# Designing a minibinder against a DUF1249 domain-containing protein

Target, a DUF1249 domain-containing protein: MDIEDNFLKSLYTQHNPKTYSEVSALFELNYQKILELLPTLKEITRDSVIYHDNEQDLYLFVEERTPYTGTFILTHILALESGAINRPDIKFKVFFDAKLLEVLSVCNESTLNNSHPYLAQCSDMNIQWELNTFMEKWLDYCLDKYQGRLWQTL

Starting minibinder: MRRPKPPTKSIAKFLAWRYVGFDYVFGPLIDALEQARQDYKKFSKEALEVLYEALEEELEANPDDEDLREVIREHMEVVREIIEEKSQ

Predicted structure:
């Protein structure tokens, strides 16, 4: 196998191709995990927070709601030398009827992925797989640290 | 809303994984290291020291993937450079 400028792109596609079925299964898994963290998510219409004395506070921002969907941001707000920053600032959409969770952006970088010429040529399923695998890891971290804690409306 | 807190070790490990993983997957297609550098510059020296420790742990956790290890080392060098800049 020759190594060229496109080697990593070829290797990525060859070694880790993802189908719609595999990506869809990840959407379903993350839906189940968000409901473990937020059992009342379907009823939530206001920004919410879990306060923690020793760990970061965990914020849920509600960007959009319809009767059947919601767009949310799940993130910490971290102190900087001056001001604050949201990280990982994961924006996601939940389809309550279909029971799916799809990541829209991480660290406010979704537009770079969508606009990049090589990413437009890559399988959208591989991009979706990576973004939603990141969400799975984020949700596991959140469940480990915050499951069972009280969400308070802001 | 309570005042923001400095990053803990737990979130630093997650952020290290996020920046490195994104670079590892998408780095050849975009300038992911430079994008991460701009974020690293925003953190305090103390937060970067925690992040550096998290990167060291990721390096140790991944003994067999040399491509990933090289990405981790590149990020560690960038973080170290910024720590030095903030020390002067």

All structures and effects on binding described here were computed predictions, not measurements.

Design 1. P6R+S10V+K42N was predicted to bind far more weakly than the starting sequence. Binder Pro6 had hydrogen-bonded through its backbone to target Gln56, binder Lys42 had rested against target Leu80, and Ser10 had only grazed the target. The variant could not be placed reliably, and no single replacement could be blamed.

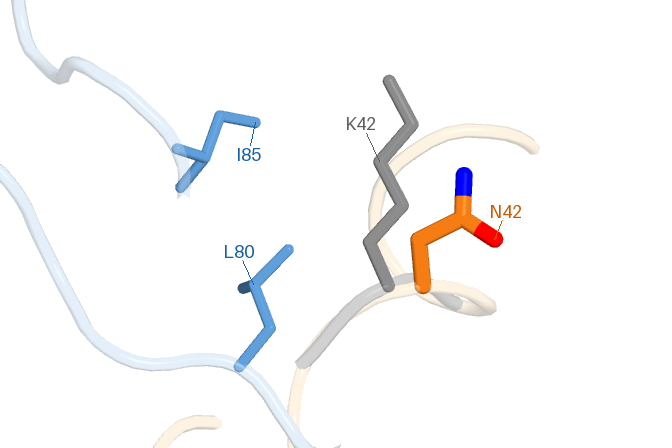
K42N overlaid on the earlier pose, with the old side chain gray, the new one orange, and target Leu80 and Ile85 blue. Only one of the repeated predictions is pictured each time, with dashes for its possible hydrogen bonds; the text goes by what most predictions agree on, which may be fewer bonds.

Design 2. With I11K+A32G+Q35S, the binder was predicted to bind far more tightly, and this became the parent sequence. In its first helix, Ile11 had contacted target His76 and Trp138. Lys11 lay along target Gln56, His76 and Leu78 and hydrogen-bonded to His76 and the Arg87 backbone, while its own backbone bonded to target Tyr141. Lysine's long carbon chain and polar tip plausibly suited this mixed surface. Binder Ser35 also settled against target Leu112, while Gly32 made no lasting contact, so lysine could not take sole credit.

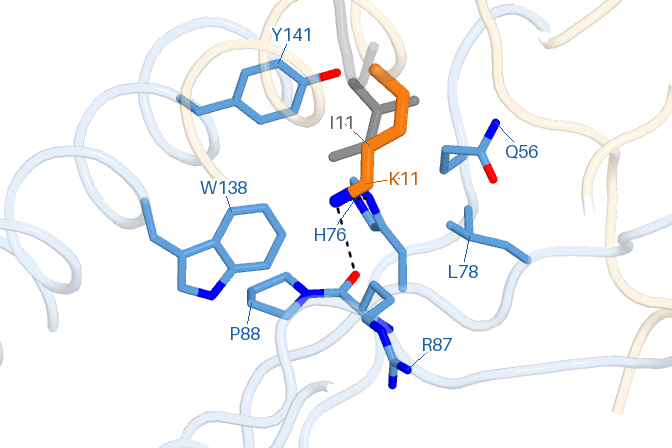
I11K among target Gln56, His76, Leu78, Arg87 and Tyr141.

Design 3. P7I was predicted to bind much more weakly than the parent sequence. Isoleucine in the binder's opening loop packed against target Leu78, which proline had only brushed, but the backbone hydrogen bond between binder Lys5 and target Ala79 disappeared. Proline's rigid ring may have kept the loop aligned.

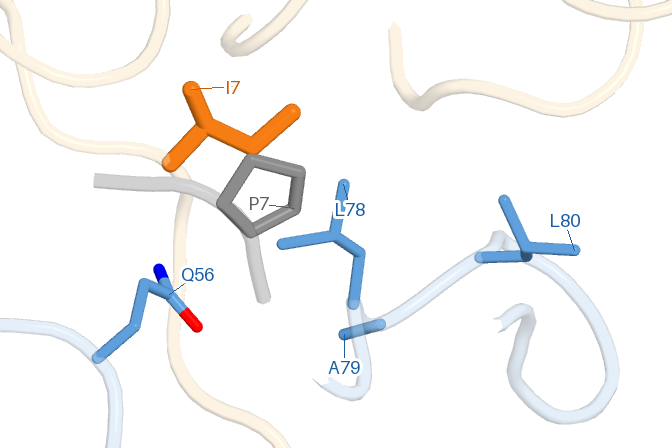
P7I beside target Gln56, Leu78, Ala79 and Leu80.

Design 4. T8S+K42M+L68Q left predicted binding essentially unchanged. Binder Ser8 hydrogen-bonded to target Glu55, where threonine had simply packed. Binder Met42 kept lysine's contacts and added target Ile85 and a backbone bond to Ser82, while binder position 68 had no persistent contact either way. The extra contacts brought no net gain, and the parent sequence stayed.

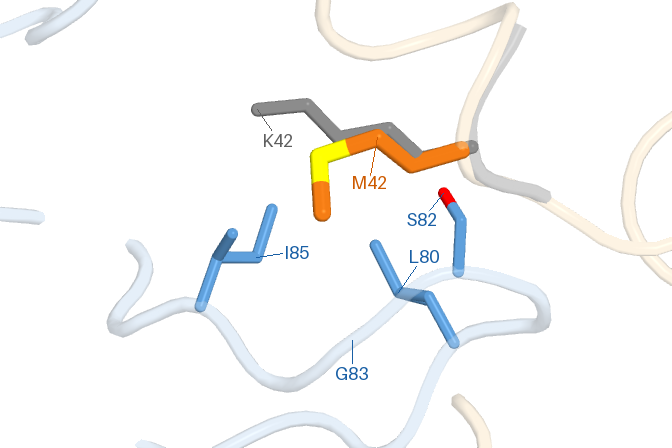
K42M with target Leu80, Ser82, Gly83 and Ile85.

Design 5. A binder carrying A36L was predicted to bind more weakly. Neither side chain at this second-helix position consistently touched the target. Far along the chain, binder Met1 and Arg2 changed partners around target Tyr51 and Tyr59, but the contacts offered no clear explanation.

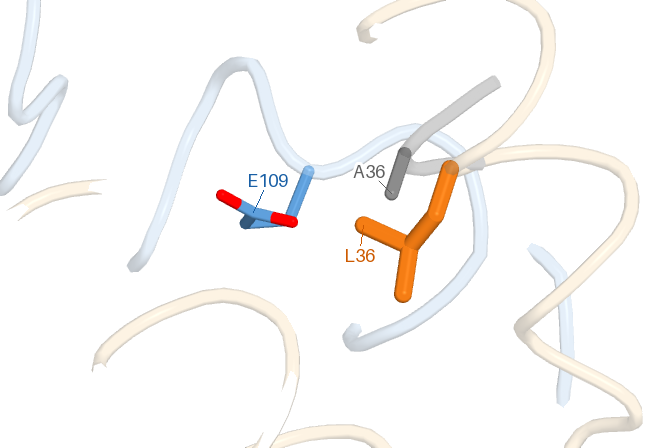
A36L near target Glu109.

Design 6. S10R+Y24R+F43V was predicted to bind far more weakly, with no dependable binding arrangement. Binder Ser10 had hydrogen-bonded to target Tyr141 and Lys145, binder Phe43 had leaned on target Leu80, and Tyr24 had lacked a steady partner. Arginine near target Lys145 might have been repelled, although any of the replacements could have contributed.

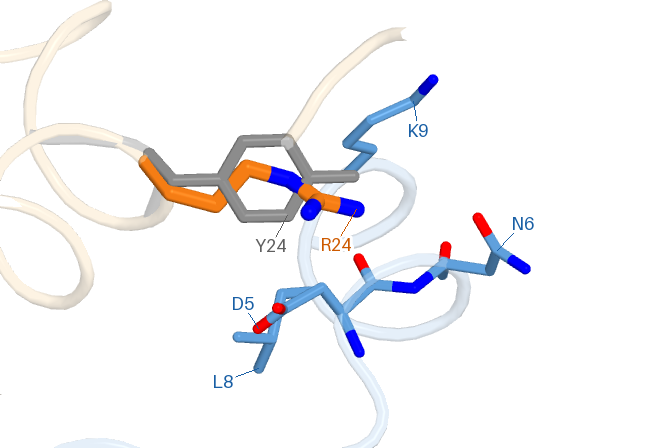
Y24R overlaid on the earlier pose near target Asp5, Asn6, Leu8 and Lys9.

Design 7. Y24Q alone was predicted to bind much more weakly, and the complex became uncertain. Since Tyr24, in the binder's first helix, had made no stable target contact, the contacts did not explain this. Its ring may have supported the binder's own fold.

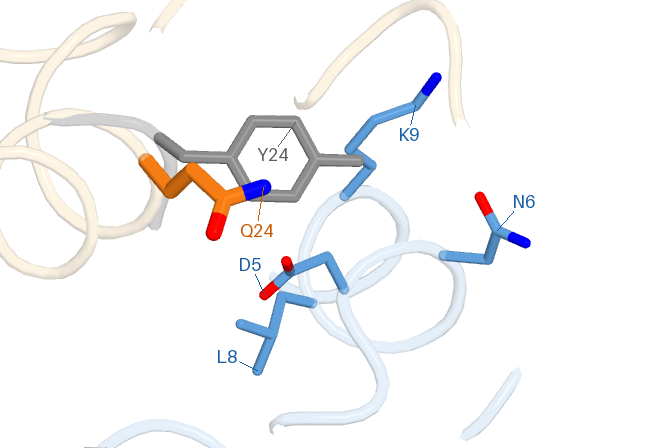
Y24Q on the earlier pose, with target Asp5, Asn6, Leu8 and Lys9.

Design 8. After K86E, the binder was predicted to bind far more weakly. Lys86, in its fourth helix, had formed a salt bridge with target Glu81. Reversing the charge probably turned attraction into repulsion, though no reliable structure emerged to show it.

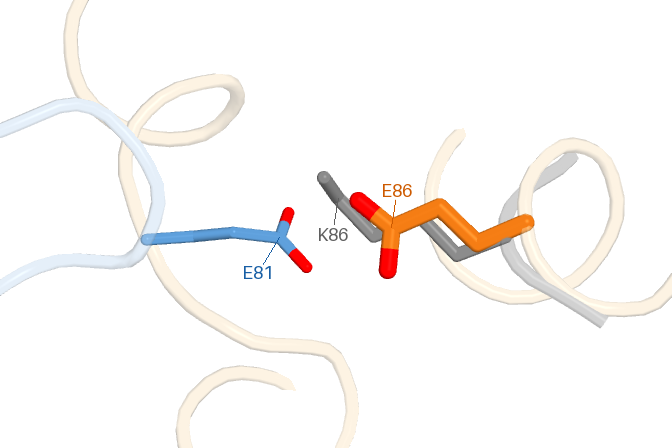
K86E superimposed on the earlier pose beside target Glu81.

Design 9. F14N was predicted to bind much more weakly and had no well-defined placement. Phe14, in the binder's first helix, had nestled against target Trp138 and Tyr141. Small, polar asparagine presumably could not cover those aromatic surfaces.

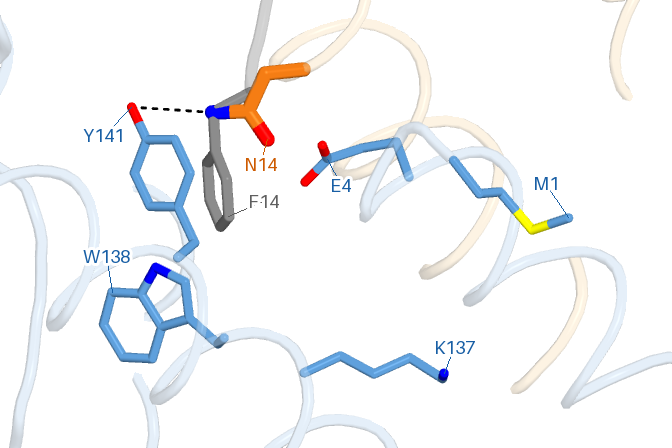
F14N with target Lys137, Trp138 and Tyr141.

Design 10. For K11L+W17L+Y24I, the prediction was far weaker binding, with the binder's position unresolved. Leucine could not reproduce binder Lys11's side-chain hydrogen bonds, and offered less surface than binder Trp17 had presented to target Phe134 and Lys137. Binder Tyr24 had already proved sensitive on its own, so every replacement was a suspect.

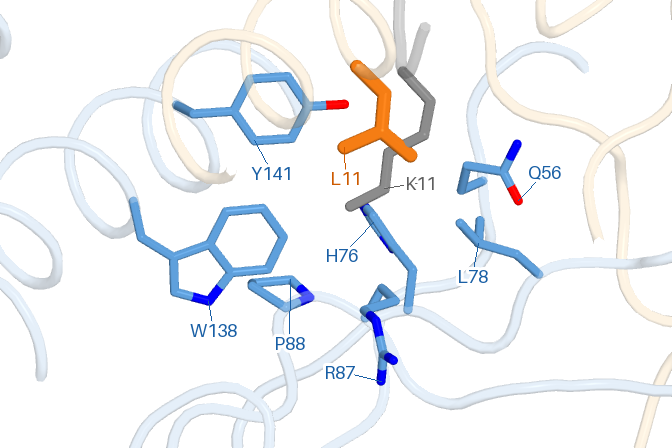
K11L among target Gln56, His76, Leu78 and Arg87.

Design 11. The K5A variant was predicted to bind far more weakly. From the binder's opening loop, Lys5 had formed a salt bridge with target Asp57 and hydrogen bonds to the backbones of target His52 and Glu55. Alanine's methyl group could supply neither interaction, a likely reason why no convincing complex was found.

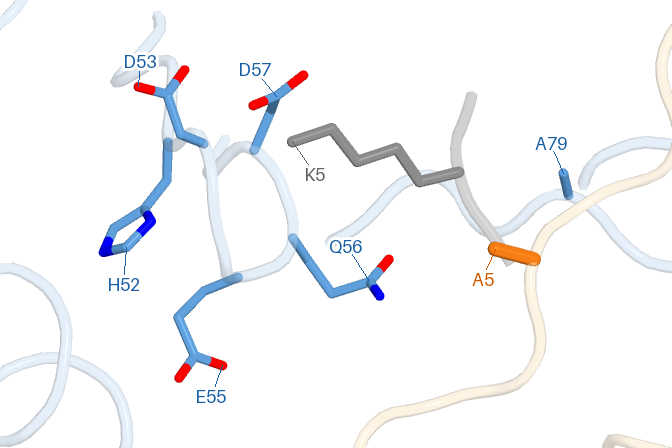
K5A laid onto the earlier pose near target His52, Glu55, Asp57 and Ala79.

Design 12. F14W+G21F+F26L was predicted to bind much more weakly, without a trustworthy placement. On the binder's first helix, Phe14 had fitted against target Trp138 and Tyr141, and Gly21 had skimmed target Phe134, so larger residues may have crowded the interface. Shrinking binder Phe26 may also have loosened its packing with target Leu119, Glu130 and Leu131. These effects could not be separated.

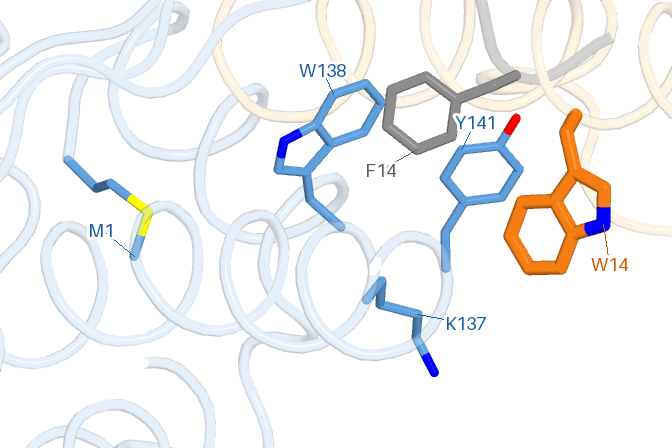
F14W beside target Lys137, Trp138 and Tyr141.

Design 13. Combining P6T+F22M+S35Q gave a design predicted to bind far more weakly. Binder Thr6 preserved the backbone bond to target Gln56, and binder Gln35 traded packing on target Leu112 for a hydrogen bond to Thr111. Binder Phe22 had touched target Val106, His116 and Phe134, whereas methionine retained only Val106. Losing the ring was a plausible cause, though not an isolated one.

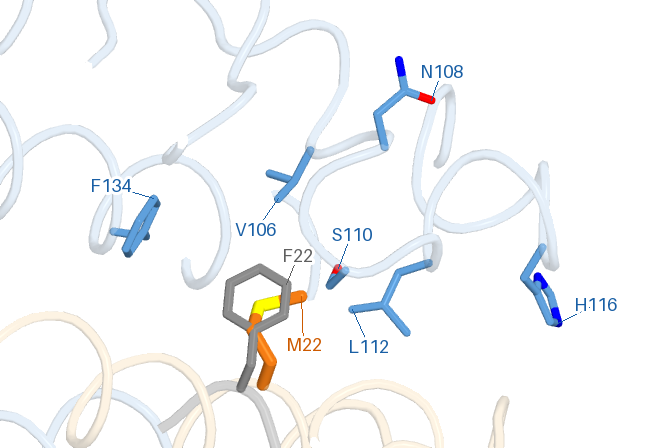
F22M with target Val106, His116 and Phe134.

Design 14. With F43L, the binder was predicted to bind much more weakly, and its orientation became unclear. Phe43, in a binder loop, had contacted target Leu80. Leucine is also hydrophobic, which suggested that the ring's size or flat shape mattered.

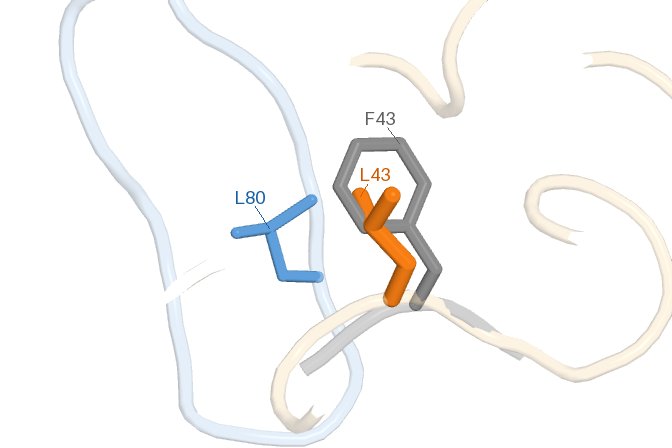
F43L next to target Leu80.

Design 15. F22T was predicted to bind far more weakly. Threonine touched target Leu112 in place of Val106, His116 and Phe134. The binder shifted, losing the hydrogen bonds from its Ser10 to target Lys145 and from its Lys11 to the target Arg87 backbone. The phenyl ring therefore seemed to help seat the whole first helix.

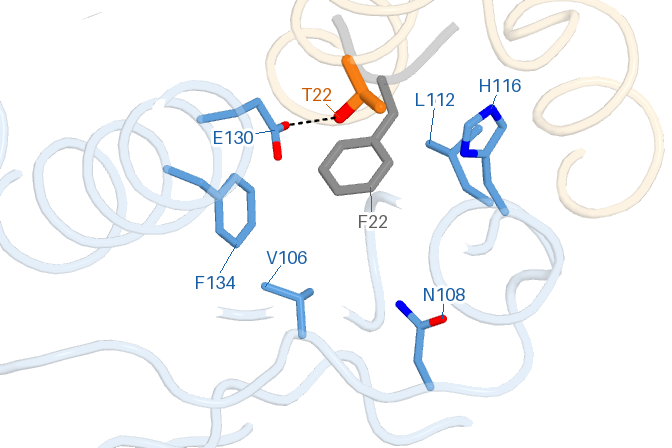
F22T among target Val106, Leu112, His116 and Phe134.

Design 16. R18K+F22Y+L29P was predicted to bind more weakly than the parent sequence. Binder Lys18 contacted target Pro88, where arginine had contacted Phe134. Binder Tyr22 kept target Val106 and Phe134 but lost His116, and binder Pro29 gave up leucine's light touch on target Leu119. The binder also moved. Proline may have disturbed the first helix, but the cause remained uncertain.

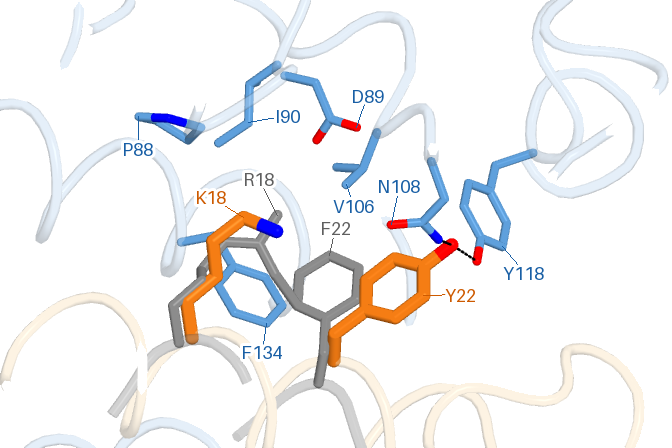
R18K+F22Y with target Pro88, Ile90, Val106 and Phe134.

Design 17. R18F was predicted to bind far more tightly and was kept. Where binder Arg18 had packed only against target Phe134, phenylalanine reached Pro88 and Ile90 as well. An uncharged ring probably matched this hydrophobic patch better than a flexible, charged chain. Nearby, binder Phe14 gained contact with target Pro88, and binder Phe22 with target Leu119.

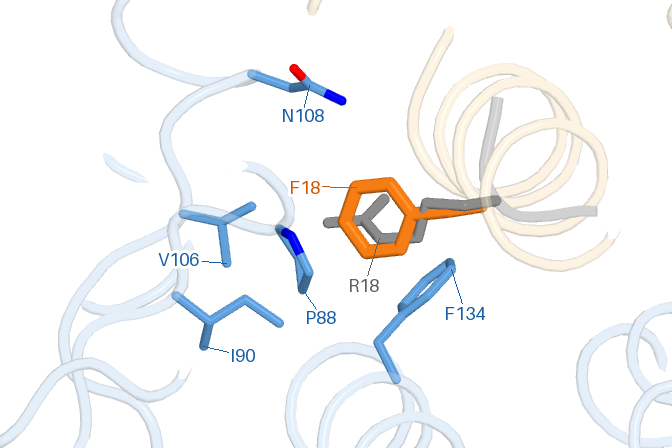
R18F among target Pro88, Ile90, Val106 and Phe134.

The best design overall carried I11K+R18F+A32G+Q35S and was predicted to bind far more tightly than the start, with a confidently modelled interface.

Final sequence: MRRPKPPTKSKAKFLAWFYVGFDYVFGPLIDGLESARQDYKKFSKEALEVLYEALEEELEANPDDEDLREVIREHMEVVREIIEEKSQ

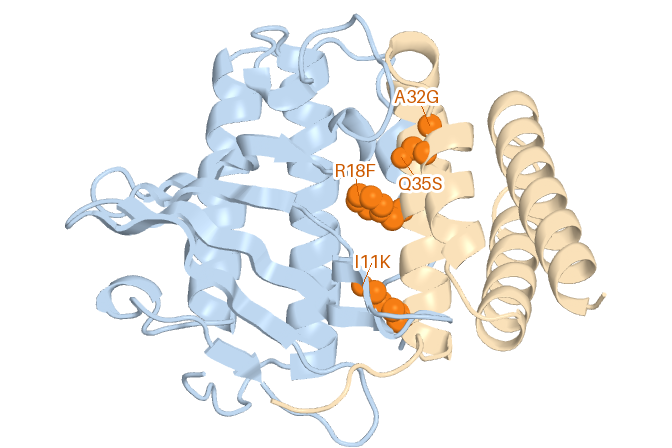
The final complex, with the target pale blue, the binder pale orange, and side chains that differ from the start as orange spheres.

The predictions favored an aromatic face on the binder's first helix. Phe14 covered target Trp138 and Tyr141, while binder Trp17, Phe18, Phe22 and Phe26 gathered around target Phe134. Single replacements supported phenylalanine at binder positions 14, 18 and 22, and also at 43, against target Leu80.

Around that core, they favored well-placed polar groups: binder Lys5 facing target Asp57, binder Lys86 facing target Glu81, and probably binder Lys11 beside target His76, although it arrived with other replacements. They argued against shrinking the core rings to small polar residues, removing or reversing the paired charges, and replacing binder Pro7 or Tyr24 merely because their contacts looked sparse.